Designing a nanobody against an SRPBCC domain-containing protein

Target, an SRPBCC domain-containing protein from the Bacteroidota/Chlorobiota group: MADINHRITIKASAKKIYELIATKEGIQKWLTKEDGWKIKGKENLGDTLLFYFGENHHEMRVSKLETNKEVKWDCTVGHPEWIGTSVTFIIESKGDENILHFAHKGWTKQTNFFKQCNQVWEGSLIDIKNVVEAK

Starting nanobody binder, numbered sequentially: QVQLVESGGGLVQAGDSLRLSCAASGLRPESAIMGWFRQAPGREREFVASIRGNGDSDYGTDSVKGRFAISRDNAKNTMYLQMNSLKPEDTAVYYCAALQLYLFRPGRVYWGQGTQVTVSS

Folding the sequences together gives this model.
Amino acid sequence: MADINHRITIKASAKKIYELIATKEGIQKWLTKEDGWKIKGKENLGDTLLFYFGENHHEMRVSKLETNKEVKWDCTVGHPEWIGTSVTFIIESKGDENILHFAHKGWTKQTNFFKQCNQVWEGSLIDIKNVVEAK
Amino acid sequence: QVQLVESGGGLVQAGDSLRLSCAASGLRPESAIMGWFRQAPGREREFVASIRGNGDSDYGTDSVKGRFAISRDNAKNTMYLQMNSLKPEDTAVYYCAALQLYLFRPGRVYWGQGTQVTVSS
């Protein structure tokens, strides 16, 4: 079992960060830039978010939703290496700033695709920071 | 549509320095690996250096590693190759390359058109 872990310090409120990771509108601002994804479904606890890329999609069940603190998605449909994994975002307050802790847990092997996703997720956190810190 | 445009090539003397630039458009720099390759007449294209979105770099040979330095400015979506202590054997067309990475599909490679570097003795 292998996990992807990243963290980034963001000069913005926990509420603004949470809105970017917990809502379809927010996620679209950073996740779909270059990949051409469309996001459908619902973002409430127990609901499924559907991330479309052309004819393919991933289904991510919202398994944890703690306002301004944590969002968790479980992959139930999609790429074979993603199925059974979970994506977590945890917001930790640190003075005037917040630390966004990211994990993509439960990979069975560190494949080339795992390594690719590891790098893309790191860039995604930078994208989240840039979006939320912009005017 | 990703485009890569090299600049900074030219004719220099052995021992001189030269800085190549590669301006990217349409590339997400944080999730891309960028690099330089070179091809001298009659030879195969060879890896020179690469740099990840986080700044980690790799070099093709020890000779290059000691003389060349790769860097990138993600805000400008531009990569650089600082070439010091140039030798005639560094004469080649230098190509910028980028590997755009994705969460759901294989990465895609893009190439620039190349810039000539000529080092006279």

All structures and binding outcomes here are computed predictions, not laboratory measurements.

1. Q: What does tyrosine in place of Gly107, in the binder's CDR3, do? A: It gives a poorer predicted binder, so the start remains the incumbent. Neither design is placed reliably on the target, so contacts cannot explain why.

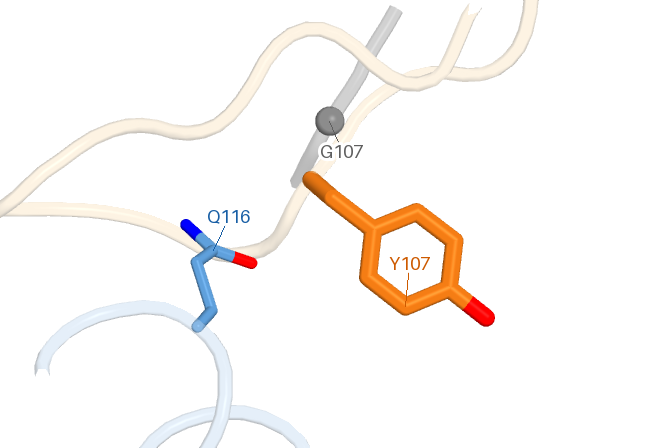
Tyrosine (orange) in place of Gly107 (gray), with target Gln116 (blue). The close-ups each come from a single predicted structure, whose polar contacts are dashed; the text goes by what most predictions agree on, which may be fewer bonds.

2. Q: What about tyrosine in place of Arg28 and threonine in place of both Glu30 (CDR1) and Asn54 (CDR2)? A: The design is predicted to bind far better and becomes the incumbent. A credible pose emerges: Tyr28 lies against target Thr32 and Lys33, hydrogen-bonding to the latter's backbone, Thr30 bonds to target Asp127, and Thr54 meets target Glu122. Removing Glu30 may relieve repulsion from that aspartate, but no substitution is tested alone.

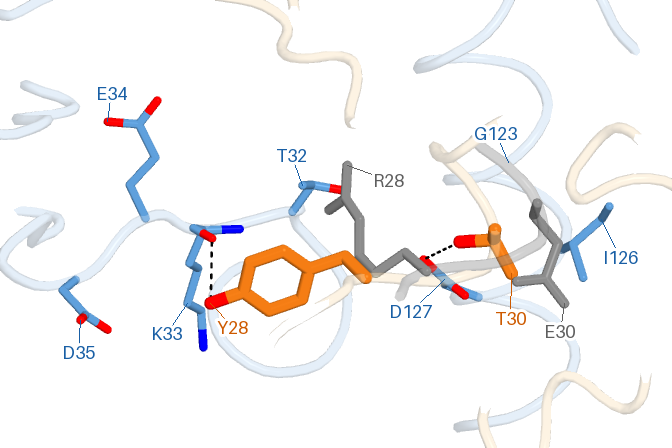
Binder substitutions Tyr28 and Thr30, with target Lys33, Gly123 and Asp127.

3. Q: How does glutamate in place of Arg105, in CDR3, fare? A: The calculation favors it, and it is kept. A salt bridge to target Glu34 disappears, while the backbone hydrogen bond to target Gln116 survives. Leu103 gains a backbone bond to target His58, and Phe104 trades target Trp82 for Asn56 and Gly78, suggesting a better-seated loop.

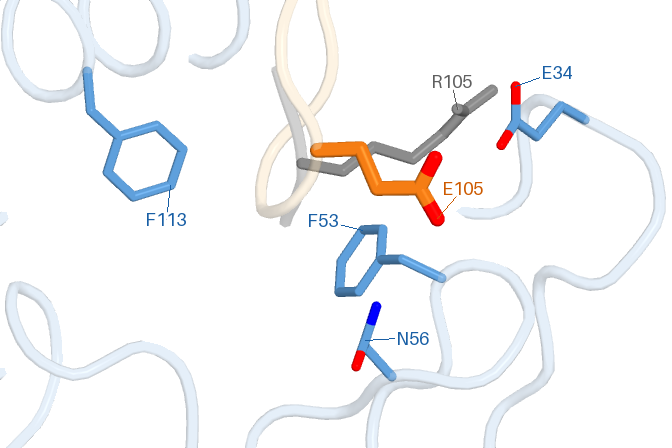
Glutamate in place of Arg105, with target Glu34, Asn56 and Phe113.

4. Q: What follows from phenylalanine in place of Leu103? A: Predicted binding is about unchanged, and leucine stays. Both side chains reach target Trp82, Val120 and Trp121, with the ring exchanging target Phe53 and Cys117 for Leu31 and Trp37. This hydrophobic pocket apparently accepts either.

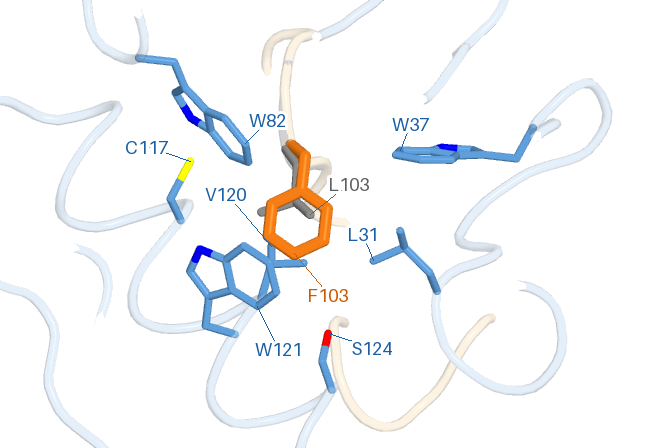
Phenylalanine in place of Leu103, with target Leu31, Trp82 and Trp121.

5. Q: What about leucine in place of Gly53, phenylalanine in place of Leu103, valine in place of Phe104 and threonine in place of Pro106? A: This is a poorer predicted binder. Phe104 had spanned target Phe53, Asn56, His57, His58, Gly78 and His79; of these, valine keeps only Asn56. The pose shifts, and Glu105 approaches target Glu81. Lost packing and charge repulsion may both contribute.

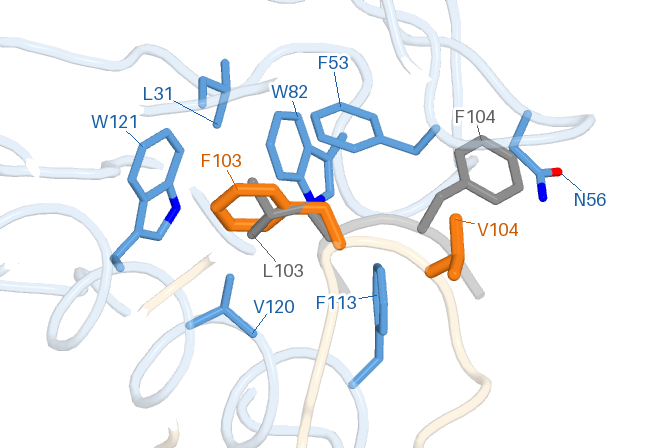
Binder substitutions Phe103 and Val104, with target Phe53, Asn56 and Trp82.

6. Q: How do phenylalanine in place of Leu101, isoleucine in place of Leu103, tyrosine in place of Phe104 and threonine in place of Pro106 fare? A: The calculation strongly disfavors them. Position 103 loses target Trp121, position 104 leaves the target histidines, and Tyr102 and Glu105 lose their backbone bonds to target Gln116. Together, these conservative changes seem to unseat CDR3.

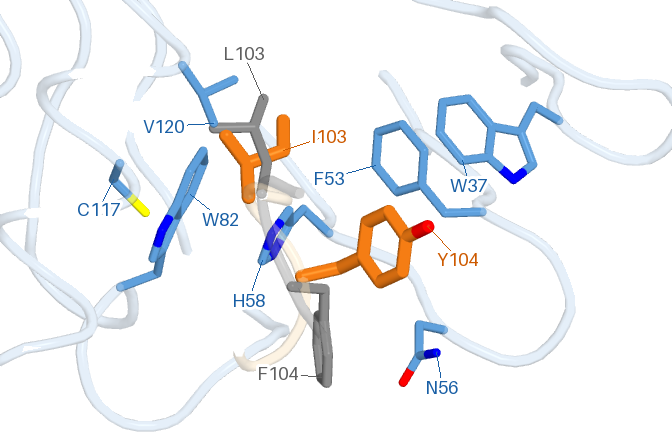
Binder substitutions Ile103 and Tyr104, with target Trp37, Phe53 and Trp82.

7. Q: What happens with tryptophan in place of both Tyr28 and Glu105, isoleucine in place of Thr30 and leucine in place of Phe104? A: The variant is predicted to bind far worse, with no dependable pose. Isoleucine lacks threonine's hydroxyl for bonding to target Asp127, one possible cause among several.

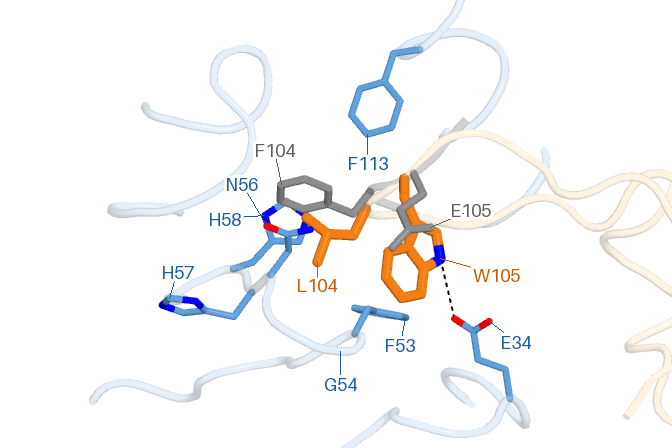
Binder substitutions Leu104 and Trp105, with target Phe53, His58 and Phe113.

8. Q: What does methionine in place of Leu103 do? A: It makes a poorer predicted binder. Methionine remains in the pocket but loses target Phe53, and its backbone bond moves from target His58 to Gln116. A flexible, unbranched chain may anchor the loop less well than leucine or phenylalanine.

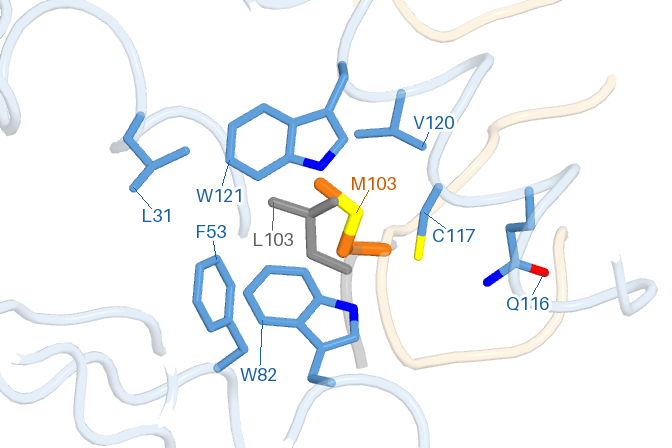
Methionine in place of Leu103, with target Phe53, Trp82 and Gln116.

9. Q: What about leucine in place of both Tyr102 and Phe104, glycine in place of Leu103 and glutamine in place of Glu105? A: The set is heavily disfavored by the calculation, which finds no convincing placement. Glycine has no side chain to fill the pocket, a plausible cost that this round does not isolate.

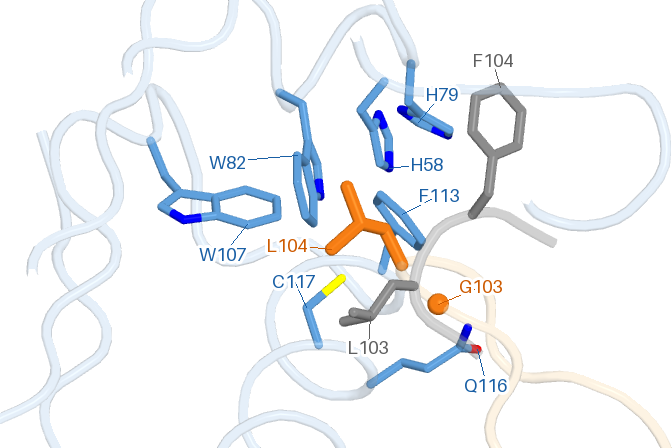
Binder substitutions Gly103 and Leu104, laid onto the earlier design's pose, with target His58, Trp82 and Cys117.

10. Q: What comes of aspartate in place of both Ser31 and Gly53, phenylalanine in place of Leu101 and proline in place of Tyr102? A: The result is a far poorer predicted binder with an uncertain pose. Proline could disrupt the backbone bond to target Gln116, and the aspartates may sit badly beside hydrophobic target Val120 and Ile126.

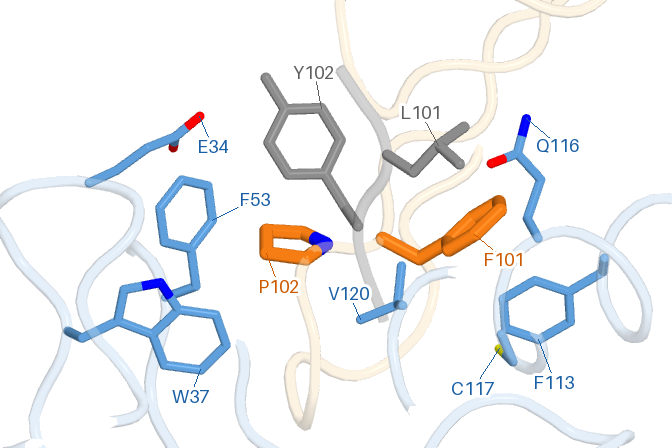
Binder substitutions Phe101 and Pro102, with target Glu34, Gln116 and Val120.

11. Q: How do lysine in place of both Tyr28 and Arg52, tryptophan in place of Thr54 and leucine in place of Phe104 fare? A: Predicted binding is roughly level, so the incumbent stays. Lys28 swaps bonds to the target backbone for salt bridges with target Asp35 and Asp127, and Trp54 lies along the target helix from Gln119 to Ile126. Leu104 loses target Gly78 and His79. Gains and losses may cancel.

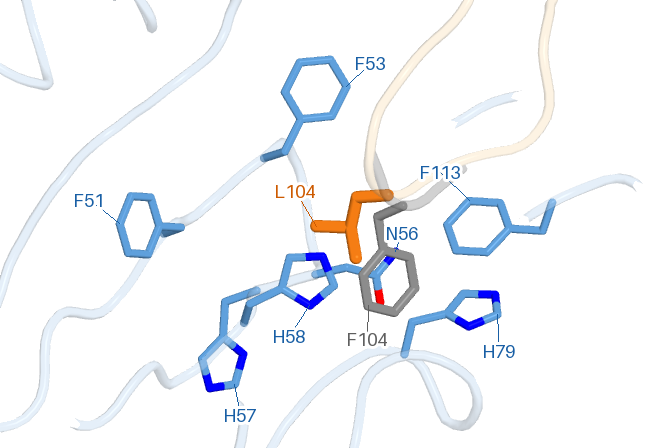
Leucine in place of Phe104, with target Phe53, His58 and His79.

12. Q: What about threonine in place of Ser31, phenylalanine in place of Leu103 and tyrosine in place of Gly107? A: This design is predicted to bind far worse. Thr31 adds target Gly123 and Phe103 adds target Leu31, but positions 105 and 107 lose backbone bonds to target Gln116 as Phe104 gains one. Glu105 also nears target Glu81. These mixed changes do not clearly explain so large a drop.

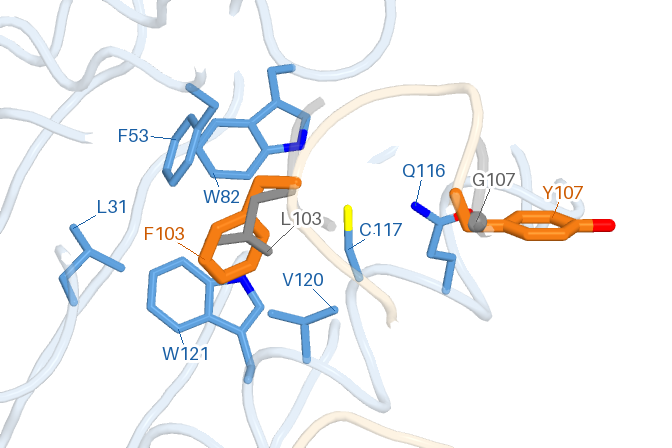
Binder substitutions Phe103 and Tyr107, with target Leu31, Trp82 and Gln116.

13. Q: What happens with arginine in place of Tyr28, alanine in place of Ser31, tryptophan in place of Gly53 and asparagine in place of Thr54? A: The calculation disfavors the combination. Arg28 leaves target Lys33 and Glu34 for Ser124 and Asp127, Asn54 makes no lasting contact, and Leu103 loses its bond to target His58. Trp53 rests on target Glu122 and Ile126, apparently without compensating.

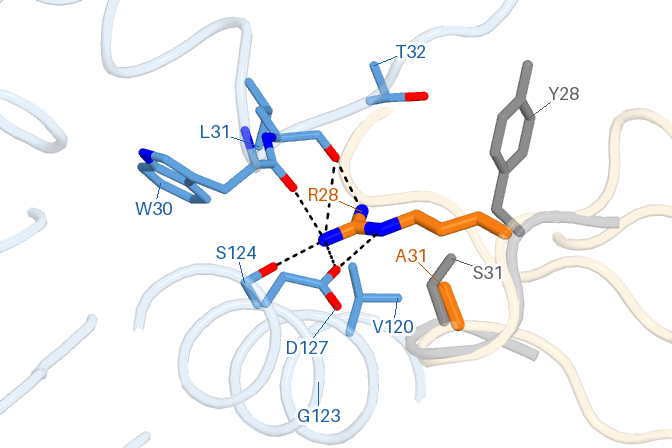
Binder substitutions Arg28 and Ala31, with target Val120, Ser124 and Asp127.

14. Q: What about threonine in place of Ser31, phenylalanine in place of Leu103 and tyrosine in place of both Gly53 and Gly107? A: This is a better predicted binder and the new incumbent. It differs from round 12 only by Tyr53, which therefore makes the difference in this background. The ring packs against target Ile126, which glycine merely grazed, perhaps steadying the binder on that helix. Glu105 also gains a hydrogen bond to target His79.

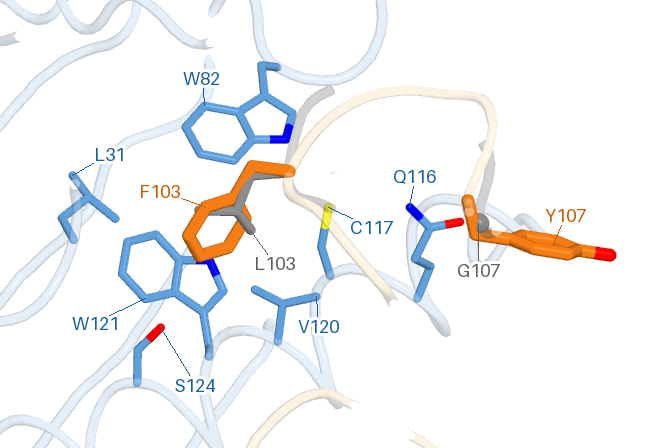
Binder substitutions Phe103 and Tyr107, with target Trp82, Gln116 and Trp121.

15. Q: How do tyrosine in place of Thr30, asparagine in place of Glu105 and threonine in place of Arg108 fare? A: The variant is predicted to bind far worse and cannot be placed reliably. Tyrosine may be too bulky where Thr30 bonds to target Gly123 and Asp127, and threonine cannot reproduce Arg108's salt bridge with target Glu34. Their separate effects are unknown.

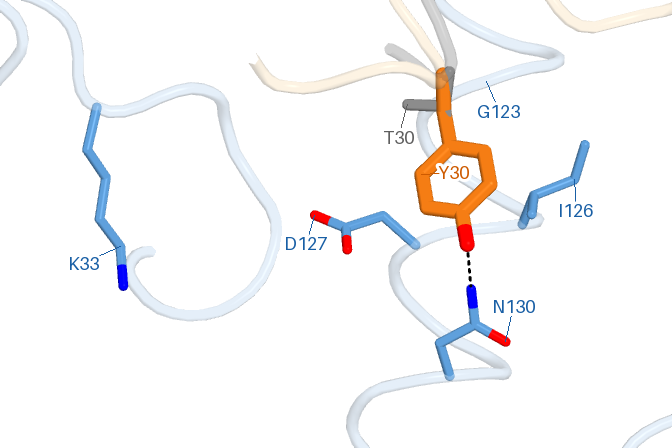
Tyrosine in place of Thr30, with target Gly123, Ile126 and Asp127.

16. Q: What does phenylalanine in place of Tyr102 do? A: It is disfavored by the calculation. The ring moves from target Trp37 to Glu34, although the backbone bond to target Gln116 persists. Leu101 loses target Gln116 and Phe103 loses target Leu31, so the hydroxyl may help orient the loop.

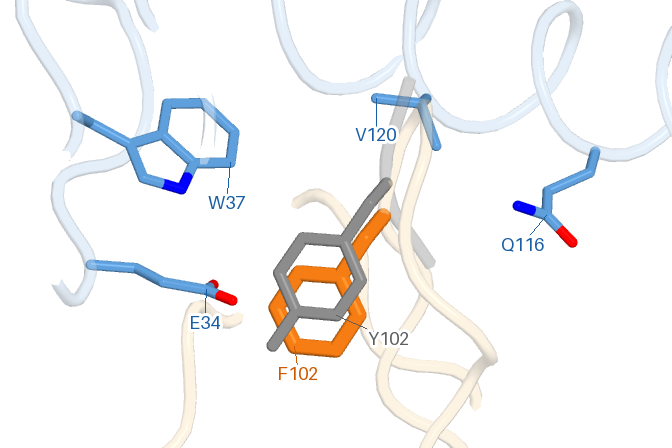
Phenylalanine in place of Tyr102, with target Glu34, Trp37 and Gln116.

17. Q: What comes of histidine in place of Tyr28, tryptophan in place of Tyr53 and isoleucine in place of Phe103? A: They yield a far poorer predicted binder. Ile103 loses target Phe53, Cys117 and the bond to His58. Trp53 leaves target Ile126, and His28 moves to target Thr32 and Asp127, suggesting a broadly rearranged, less suitable fit.

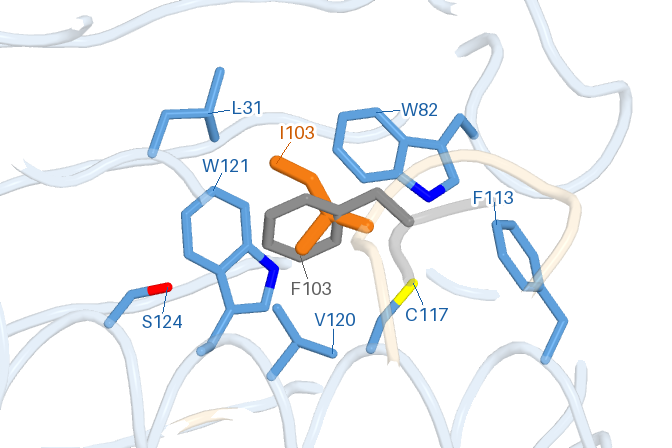
Isoleucine in place of Phe103, with target Trp82, Cys117 and Trp121.

The best predicted binder comes from round 14 and also carries the substitutions of rounds 2 and 3: QVQLVESGGGLVQAGDSLRLSCAASGLYPTTAIMGWFRQAPGREREFVASIRYTGDSDYGTDSVKGRFAISRDNAKNTMYLQMNSLKPEDTAVYYCAALQLYFFEPYRVYWGQGTQVTVSS

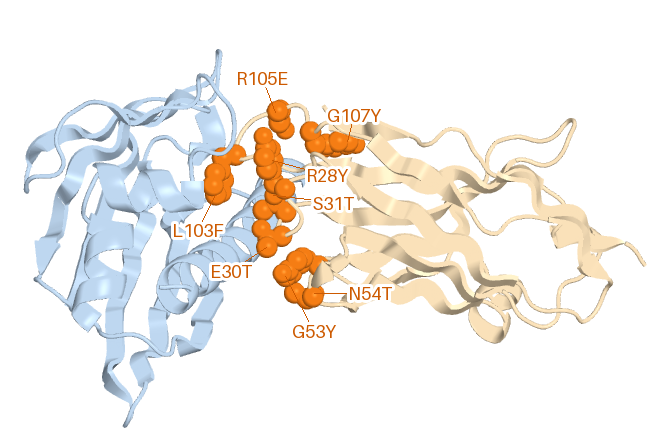
The final complex, with the target pale blue, the binder pale orange and side chains that differ from the start as orange spheres.

The predictions favor leucine or phenylalanine at binder position 103, filling the pocket around target Trp82, Val120 and Trp121. Beside it they favor Tyr102 and a large hydrophobic residue at 104, with CDR3 backbone bonds to target His58 and Gln116. Glutamate is preferred to arginine at 105, while Arg108 pairs with target Glu34. Outside CDR3, the favored design has small, hydrogen-bonding Thr30 at target Asp127, Tyr28 at target Lys33 and Glu34, and aromatic Tyr53 on target Ile126.

The calculations argue against methionine at 103, removing the hydroxyl of Tyr102, and combining Thr31, Phe103 and Tyr107 without Tyr53. Isoleucine or glycine at 103, proline at 102 and bulky residues at 30 also look risky, though they appear only alongside other substitutions.